The target is a bacterial ParB/Sulfiredoxin domain-containing protein.

Target sequence: MSDPLKPLHSDTSLVKSKLEYFSSLSDGALKASLQPGQKDSLKARPDGTLLDGHHRIAILRSRGVDVDALPREIIAKN

Starting nanobody, numbered sequentially rather than by an antibody scheme: QVQLVESGGGSVQAGGSLRLSCAASGTTLDDWTVGWFRQAPGKEREGVAALDTLIGSTYYADSVKGRFTVSLDNAKNTVYLQMNSLKPEDTALYYCAAGKGVSENDFFPSRYDYWGQGTQVTVSA

A model of the two together, with the target as the first chain:
């Protein structure tokens, strides 16, 4: 069971132009880009703190996708 | 073959300015994230500034915000880092890097596919 994804900072870390860009993409394209092994894969700490993918996750969540169930790469400090 | 060549490094007194250039060849910088990184002796490489060439968004490390500006010259296929109000702690080897597409975390080095050789910036007190 993966911990729920949580932002590293508040939603103010979201850049409007990046949100607009990623919002133009389909759910399929967003999910594919987040897959482990991709350059821009979804990256989080073990506690669910988002390290990369926070714009794409915000968009998918607003579209009703269960983002906490998406595969992620775990980045441990050590 | 994508290649990046930095230039414009040098020595300057504190308070001075330098402009670094990152000239790209082998591709047109039309949908790339270009990042500037730096590494001082004995320290880890750190992100400085980044530009998404497609959407024009920029991002800066807190330590350089307000002093450094990143920009693109499409005609020359070149990204610039304008460095103003330089401080001795800005002394480092500066690298440009490029990765295809729009980035979210601009300072993850692993998302950049191509790296320049670096140009030295030395700021004396």
């Amino acid at each position: 069971m993966s911990d729920p994804l949580k932002p590293l900072h508040s939603d103010t870390s979201l850049v409007k132009s990046k949100l607009e860009y990623f919002s133009s993409l389909s759910d399929g394209a967003l999910k594919a880009s987040l897959q482990p092994g991709q350059k821009d894969s979804l990256k989080a700490r073990p506690d669910g703190t988002l390290l990369d993918g926070h714009h794409r996750i915000a968009i998918l969540r607003s579209r009703g996708v269960d983002v906490d169930a998406l595969p992620r790469e775990i980045i441990a400090k050590n | 073959q994508v290649q990046l060549v930095e230039s414009g490094g040098g020595s300057v007194q504190a308070g001075g300015s330098l402009r670094l250039s990152c000239a790209a060849s082998g591709t047109t910088l039309d949908d790339w994230t270009v990042g500037w990184f730096r590494q001082a002796p004995g320290k880890e490489r750190e992100g400085v500034a980044a530009l998404d060439t497609l959407i024009g968004s920029t991002y800066y490390a807190d330590s350089v915000k307000g002093r450094f500006t990143v920009s693109l010259d499409n005609a020359k296929n070149t990204v610039y880092l304008q460095m103003n109000s330089l401080k001795p702690e800005d002394t480092a080897l500066y690298y440009c890097a490029a990765g295809k597409g729009v980035s979210e975390n601009d300072f993850f080095p692993s998302r950049y596919d191509y790296w320049g050789q670096g140009t030295q910036v030395t700021v004396s007190a």

All structures and changes in binding described here were computed, not measured.

When G99Y+N105E was introduced, the predicted complex was weaker. In the binder's CDR3 loop, Asn105 had hydrogen-bonded to the backbone of target Leu51 and rested against target Asp52. Glu105 gave up those contacts, plausibly because it brought a negative charge toward an aspartate, and Tyr99 found no lasting partner. The starting design remained the template, the best design so far and the basis for the next step.

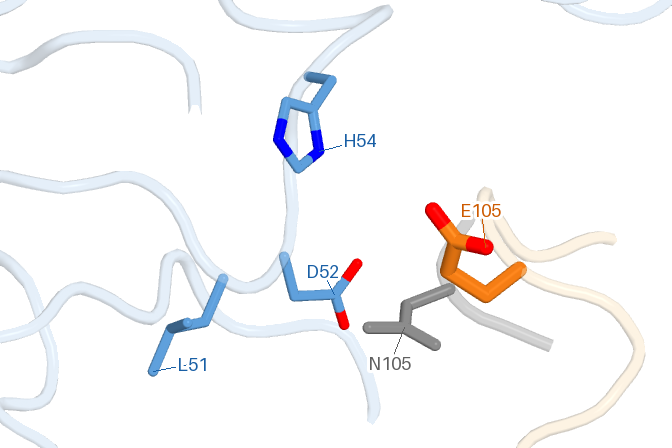
N105E beside target Leu51, Asp52 and His54, with the old side chain gray, the new one orange and target residues blue. Here and below, any dashes link polar atoms that lie close in one sampled model; some don't hold up in repeat predictions, and the text doesn't count them.

Next to the template, the S103L variant was predicted to bind worse. Leu103 kept the hydrogen bond to target Lys18, which came from the binder's backbone and needed no particular side chain. Elsewhere, binder Asp52 lost its salt bridge to that lysine and Asn105 its bond to target Leu51, so the cost may have been indirect.

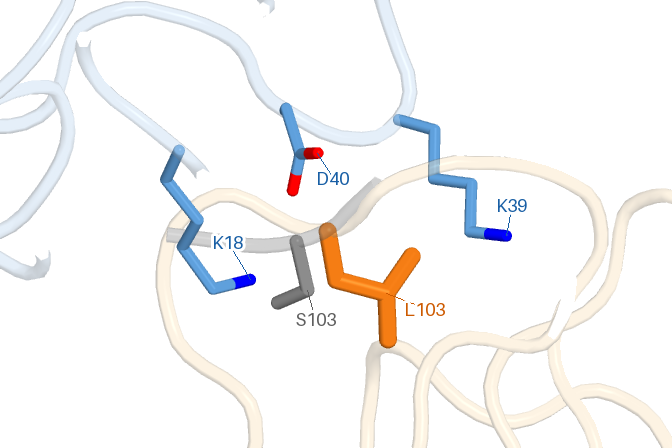
S103L with target Lys18, Lys39 and Asp40.

The computed effect of S57T+G99E+K100N on binding was strongly unfavorable. Binder Ser57 had only grazed target Ser17 and Lys18, as Gly99 and Lys100 had grazed target Lys39. The variant could not be placed reliably on the target, a result those faint contacts did not explain.

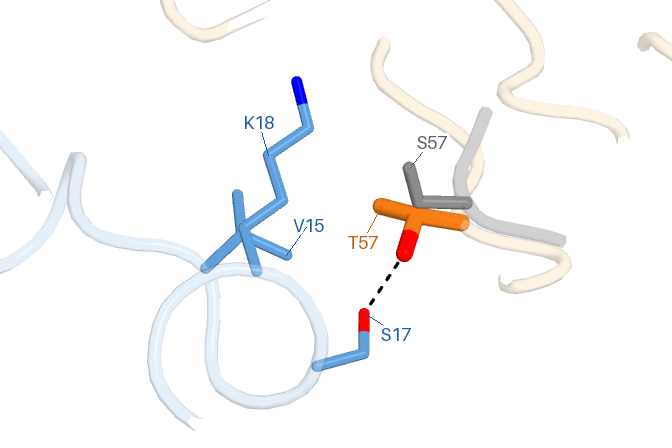
S57T with target Val15, Ser17 and Lys18.

With I55L+R111Q, the modelled complex was much weaker. Binder Ile55, in CDR2, had lain against target Ser17, Lys18 and Tyr21, while Arg111 had formed a salt bridge with target Asp40. One mutation reshaped a hydrophobic contact and the other removed a charge. Either could have mattered, and no dependable structure emerged.

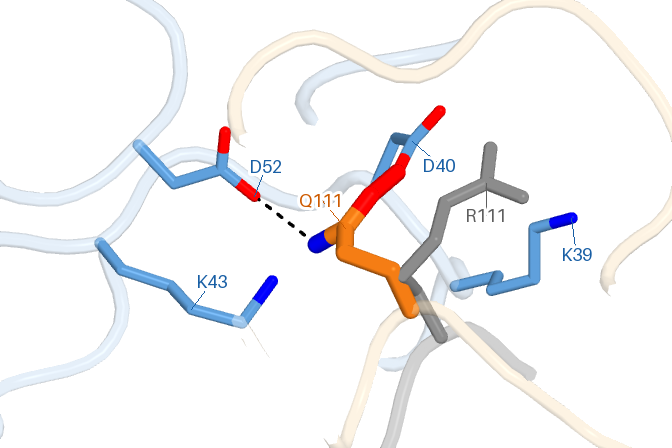
R111Q with target Lys39, Asp40, Lys43 and Asp52.

The S57M+D113M variant was predicted to bind far worse than the template. Met57 gained packing against target Ser17, but Met113 could not replace the salt bridge from Asp113 to target Lys39. Binder Asn105 also lost its hydrogen bonds to target Leu51 and Asp52. The added packing apparently did not make up for these polar contacts.

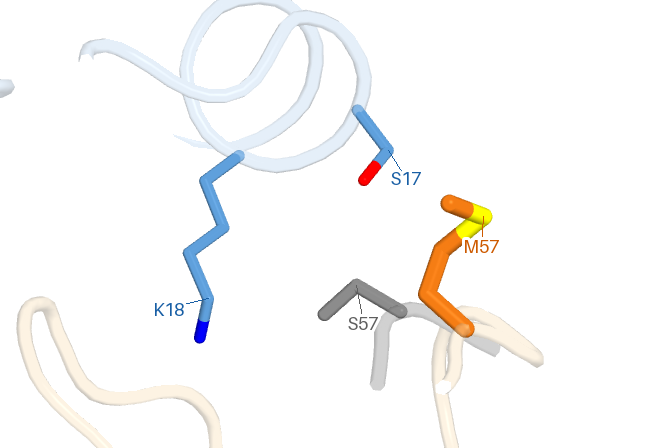
S57M with target Ser17 and Lys18.

E104R had a strongly unfavorable effect on predicted binding. Binder Glu104 had hydrogen-bonded to the backbone of target His54, His55 and Arg56 and formed a salt bridge with that arginine. These residues begin a helix, where exposed backbone NH groups typically welcome a negative charge. A long, positive side chain probably could not use such a site, and the variant had no credible docked position.

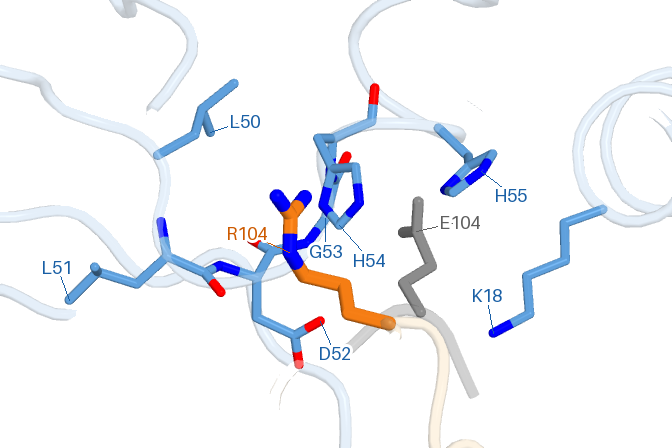
E104R laid onto the template's pose, with target Lys18 and Leu50 through His55.

When N105D+F108Y was introduced, the computed complex was weaker. Asp105 only brushed target Leu51 and Asp52, and Tyr108 kept the contact with target Lys43 but lost those that Phe108 had made with Leu51 and Asp52. Repulsion between an acid at position 105 and the target aspartate was again plausible, though the new tyrosine hydroxyl could also have contributed.

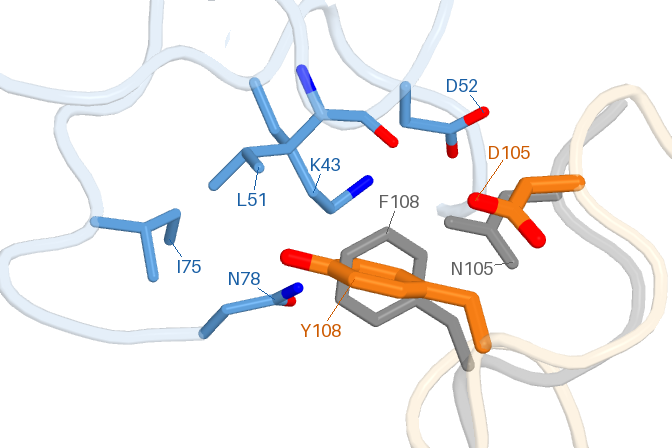
N105D+F108Y with target Lys43, Leu51 and Asp52.

Compared with the template, S57V+S103I+D113A was expected to bind far worse. Val57 stayed at the margin and Ile103 kept the backbone bond to target Lys18, but Ala113 lost the salt bridge to target Lys39. The bridge from binder Asp52 to target Lys18 also disappeared. Both variants lacking Asp113 had now fared badly, although neither tested its loss alone.

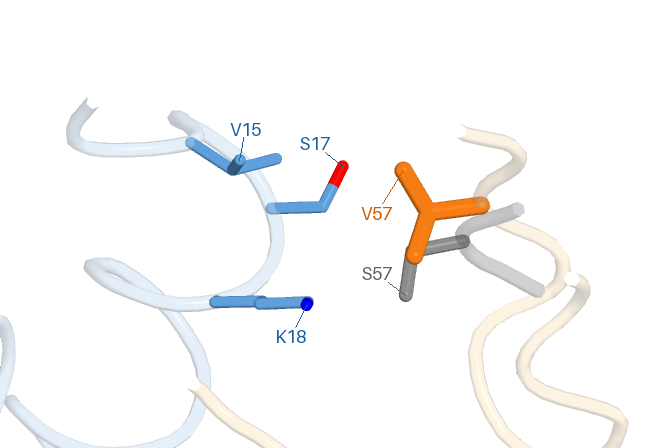
S57V with target Val15, Ser17 and Lys18.

The predicted effect of S103E was strongly unfavorable. Ser103 had bonded to target Lys18 only through its backbone, so no lost side-chain contact explained the result. Another acid near binder Glu104 and Asp106 may have disturbed the loop, but there was no trustworthy structure to confirm this.

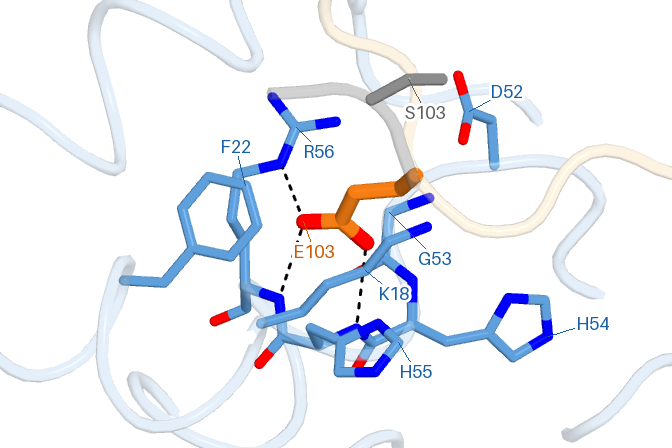
S103E with target Lys18, Phe22 and Asp52 through Arg56.

With D106E+R111N, the modelled complex was weaker. Glu106 preserved the salt bridge to target Lys18, while Asn111 exchanged the bridge to target Asp40 for hydrogen bonds with target Asp40, Lys43 and Asp52. Binder Ile55 also lost its packing against target Lys18 and Tyr21. The new neutral bonds may have been worth less than the charge pair and packing that were lost.

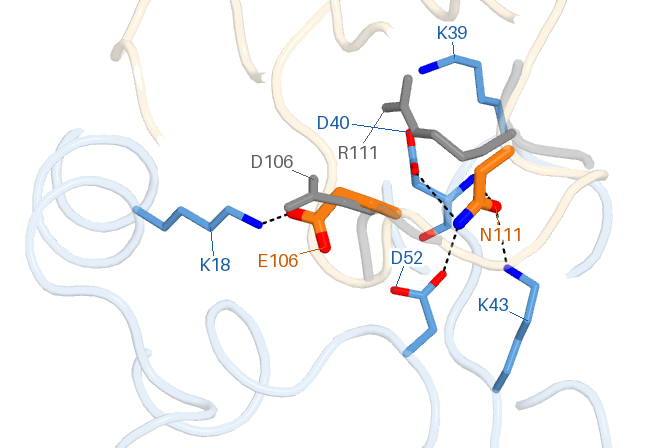
D106E+R111N with target Lys18, Lys39, Asp40, Lys43 and Asp52.

Next to the template, the L54N+E104A variant was predicted to bind far worse. Binder Leu54 had merely skimmed target Tyr21, whereas Glu104 had held the start of the target helix. The variant gave no reliable binding geometry. Losing the carboxylate was the likelier cause, although the two mutations were not separated.

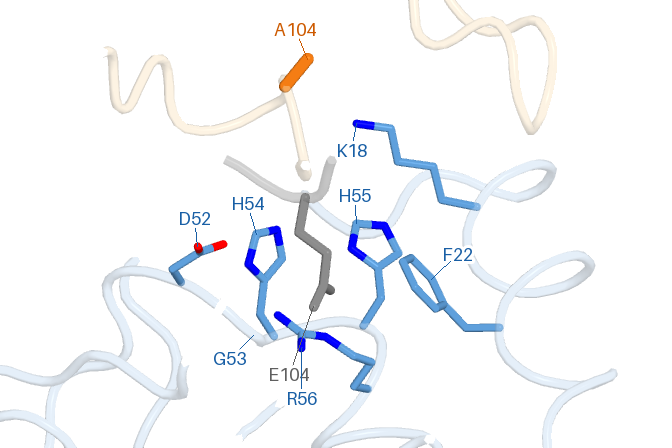
E104A laid onto the template's pose, with target Lys18, Phe22 and Asp52 through Arg56.

D52E+K100Y was strongly unfavorable for computed binding. Binder Asp52 had paired with target Lys18, and Lys100 had hardly reached target Lys39. Glutamate kept the charge but added length, while tyrosine replaced a flexible cation with a bulky ring. The variant's placement was too uncertain to show which change did the harm.

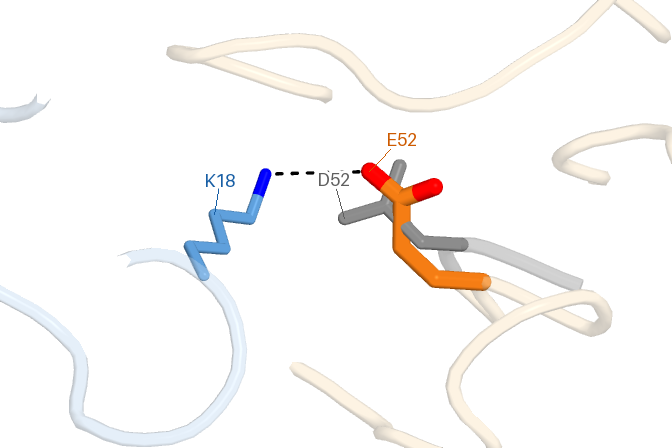
Binder mutation D52E with target Lys18.

When D52T+G99S+E104D was introduced, the predicted complex was tighter, and this variant became the template. The shorter Asp104 lost a backbone bond to target Lys18 but kept the hydrogen bonds to the backbone of target His54, His55 and Arg56, along with the salt bridge. It also added a bond from its own backbone to His55. Ser99 gained a hydrogen bond to target Lys39 and binder Tyr59 settled against target Val15, while Thr52 gave up the salt bridge to Lys18. This step alone could not apportion the credit.

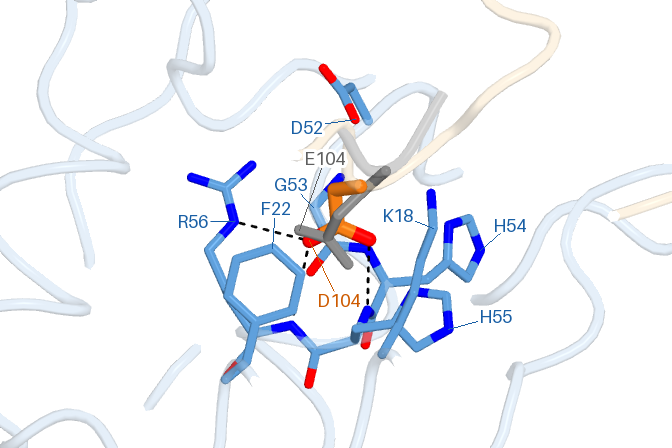
E104D with target Lys18, Phe22 and Asp52 through Arg56.

Against the new template, Y59T+K100Y+V102W was predicted to bind far worse. Trp102 touched target Lys18 as well as Tyr21 and Phe22, the aromatic pair that Val102 had met. Thr59 still reached target Val15, and Tyr100 made no stable contact. However, binder Ser99 and Asp113 both lost their bonds to target Lys39, and Ile55 lost its packing with Tyr21, suggesting that the added bulk displaced other contacts.

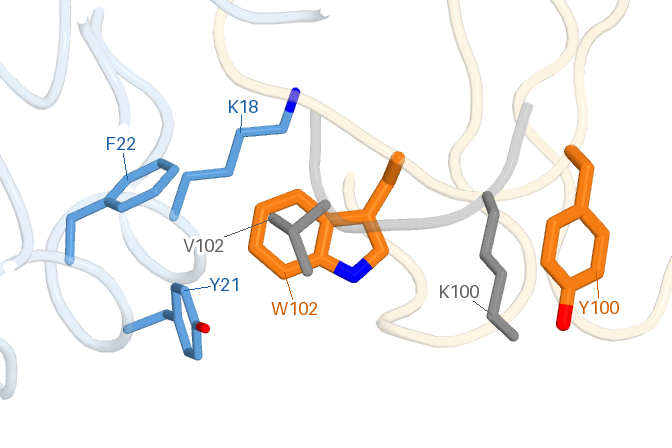
K100Y+V102W with target Lys18, Tyr21 and Phe22.

The computed effect of T33S+S110E was favorable, and both mutations joined the template. Neither position made steady contact with the target before or after. Elsewhere, binder Thr52 and Ser103 gained hydrogen bonds to target Lys18, and Asp104 packed against target His54. The loops may have shifted subtly, but the contacts offered no direct explanation.

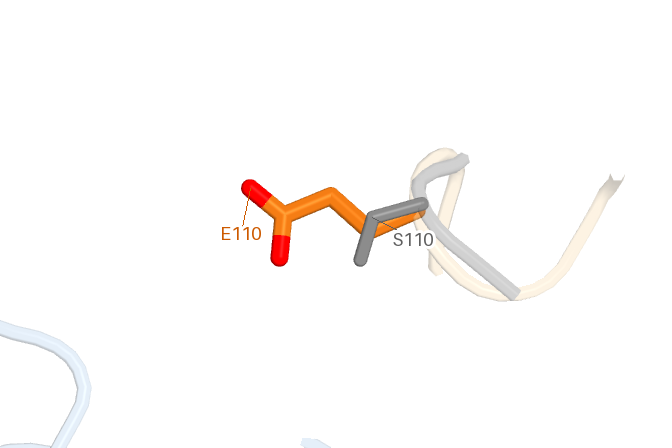
S110E, with no target residue close enough to be drawn.

With D104E, the modelled complex was much weaker. Glu104 still engaged the start of the target helix but lacked the bond from its own backbone to target His55. Binder Thr52 lost its bond to target Lys18, and Tyr59 came away from target Ser13 and Val15. This reversal isolated the value of aspartate in this template: one extra methylene probably changed how the rest of the binder sat.

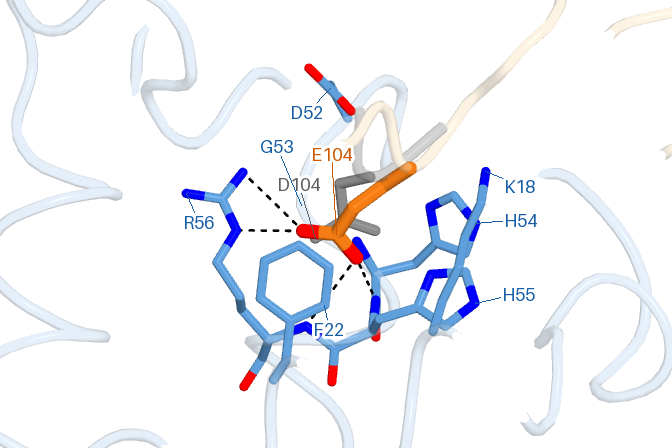
D104E with target Lys18, Phe22 and Asp52 through Arg56.

Relative to the template, the Y59G+D104E variant was expected to bind worse. Gly59 had no side chain to lay against target Ser13 and Val15, and binder Thr52 and Ser103 each lost a hydrogen bond to target Lys18. The penalty was smaller than for D104E alone, for reasons the contacts left unclear, so this step did not establish a need for Tyr59.

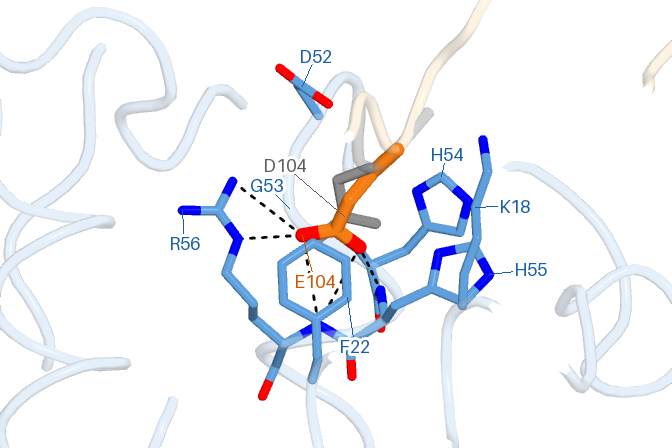
D104E in the double mutant, with target Lys18, Phe22 and Asp52 through Arg56.

S103L had a favorable effect on predicted binding this time and was carried forward. Leu103 kept the backbone bond to target Lys18 while giving up the serine's side-chain bond. Binder Thr52 and Ser99 also lost hydrogen bonds, to target Lys18 and Lys39 respectively, so the contacts did not account for the gain. The same mutation had set back the starting design, which showed that its effect depended on the surrounding sequence.

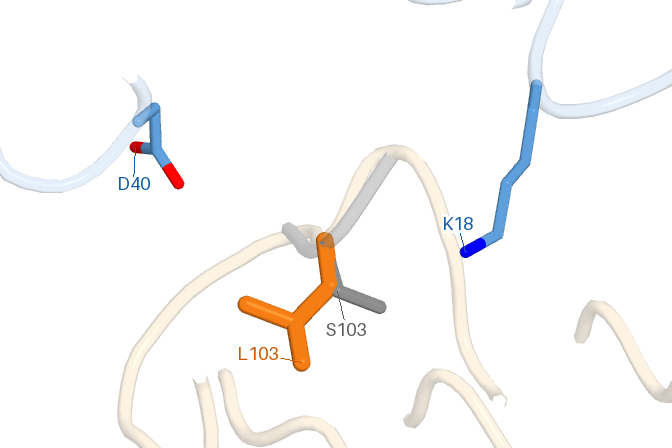
S103L with target Lys18 and Asp40.

The best design overall carried T33S+D52T+G99S+S103L+E104D+S110E. It was predicted to bind far better than the starting nanobody, and its interface was modelled with confidence.

Final sequence: QVQLVESGGGSVQAGGSLRLSCAASGTTLDDWSVGWFRQAPGKEREGVAALTTLIGSTYYADSVKGRFTVSLDNAKNTVYLQMNSLKPEDTALYYCAASKGVLDNDFFPERYDYWGQGTQVTVSA

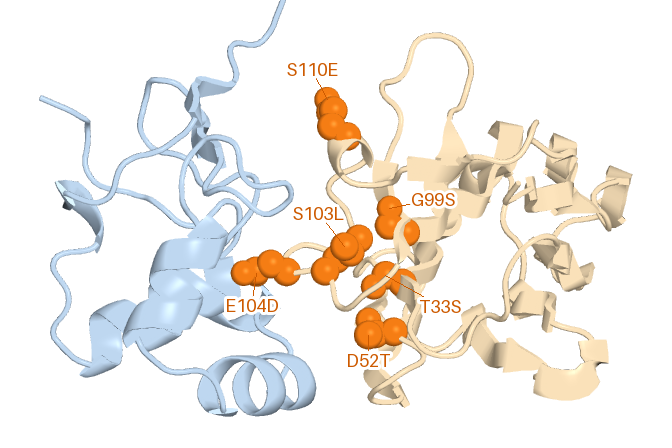
The whole final complex, with the target pale blue, the binder pale orange and the side chains that differ from the start as orange spheres.

Above all, the predictions favored an acid at binder position 104, facing the start of the target helix at His54, His55 and Arg56, with aspartate preferred to glutamate in the improved template. Beside it, the best design kept a neutral Asn105 and an aromatic Phe108 against target Leu51 and Asp52. It also kept complementary charges, pairing binder Asp106 with target Lys18, Arg111 with target Asp40, and Asp113 with target Lys39. The modest hydrophobic side chains of binder Ile55 and Val102 covered the patch around target Tyr21, and Tyr59 lay against target Ser13 and Val15. Support for these surrounding positions was less direct, because they were changed only in combinations.

The predictions disfavored arginine at binder position 104 and glutamate at 103, as well as combinations that removed the acid at 104, put an acid at 105, neutralized 111 or 113, or placed large aromatics at 100 and 102. Leucine at 103 was favored only after other positions had changed, and a gain in contacts at a mutated residue was no guarantee of better predicted binding.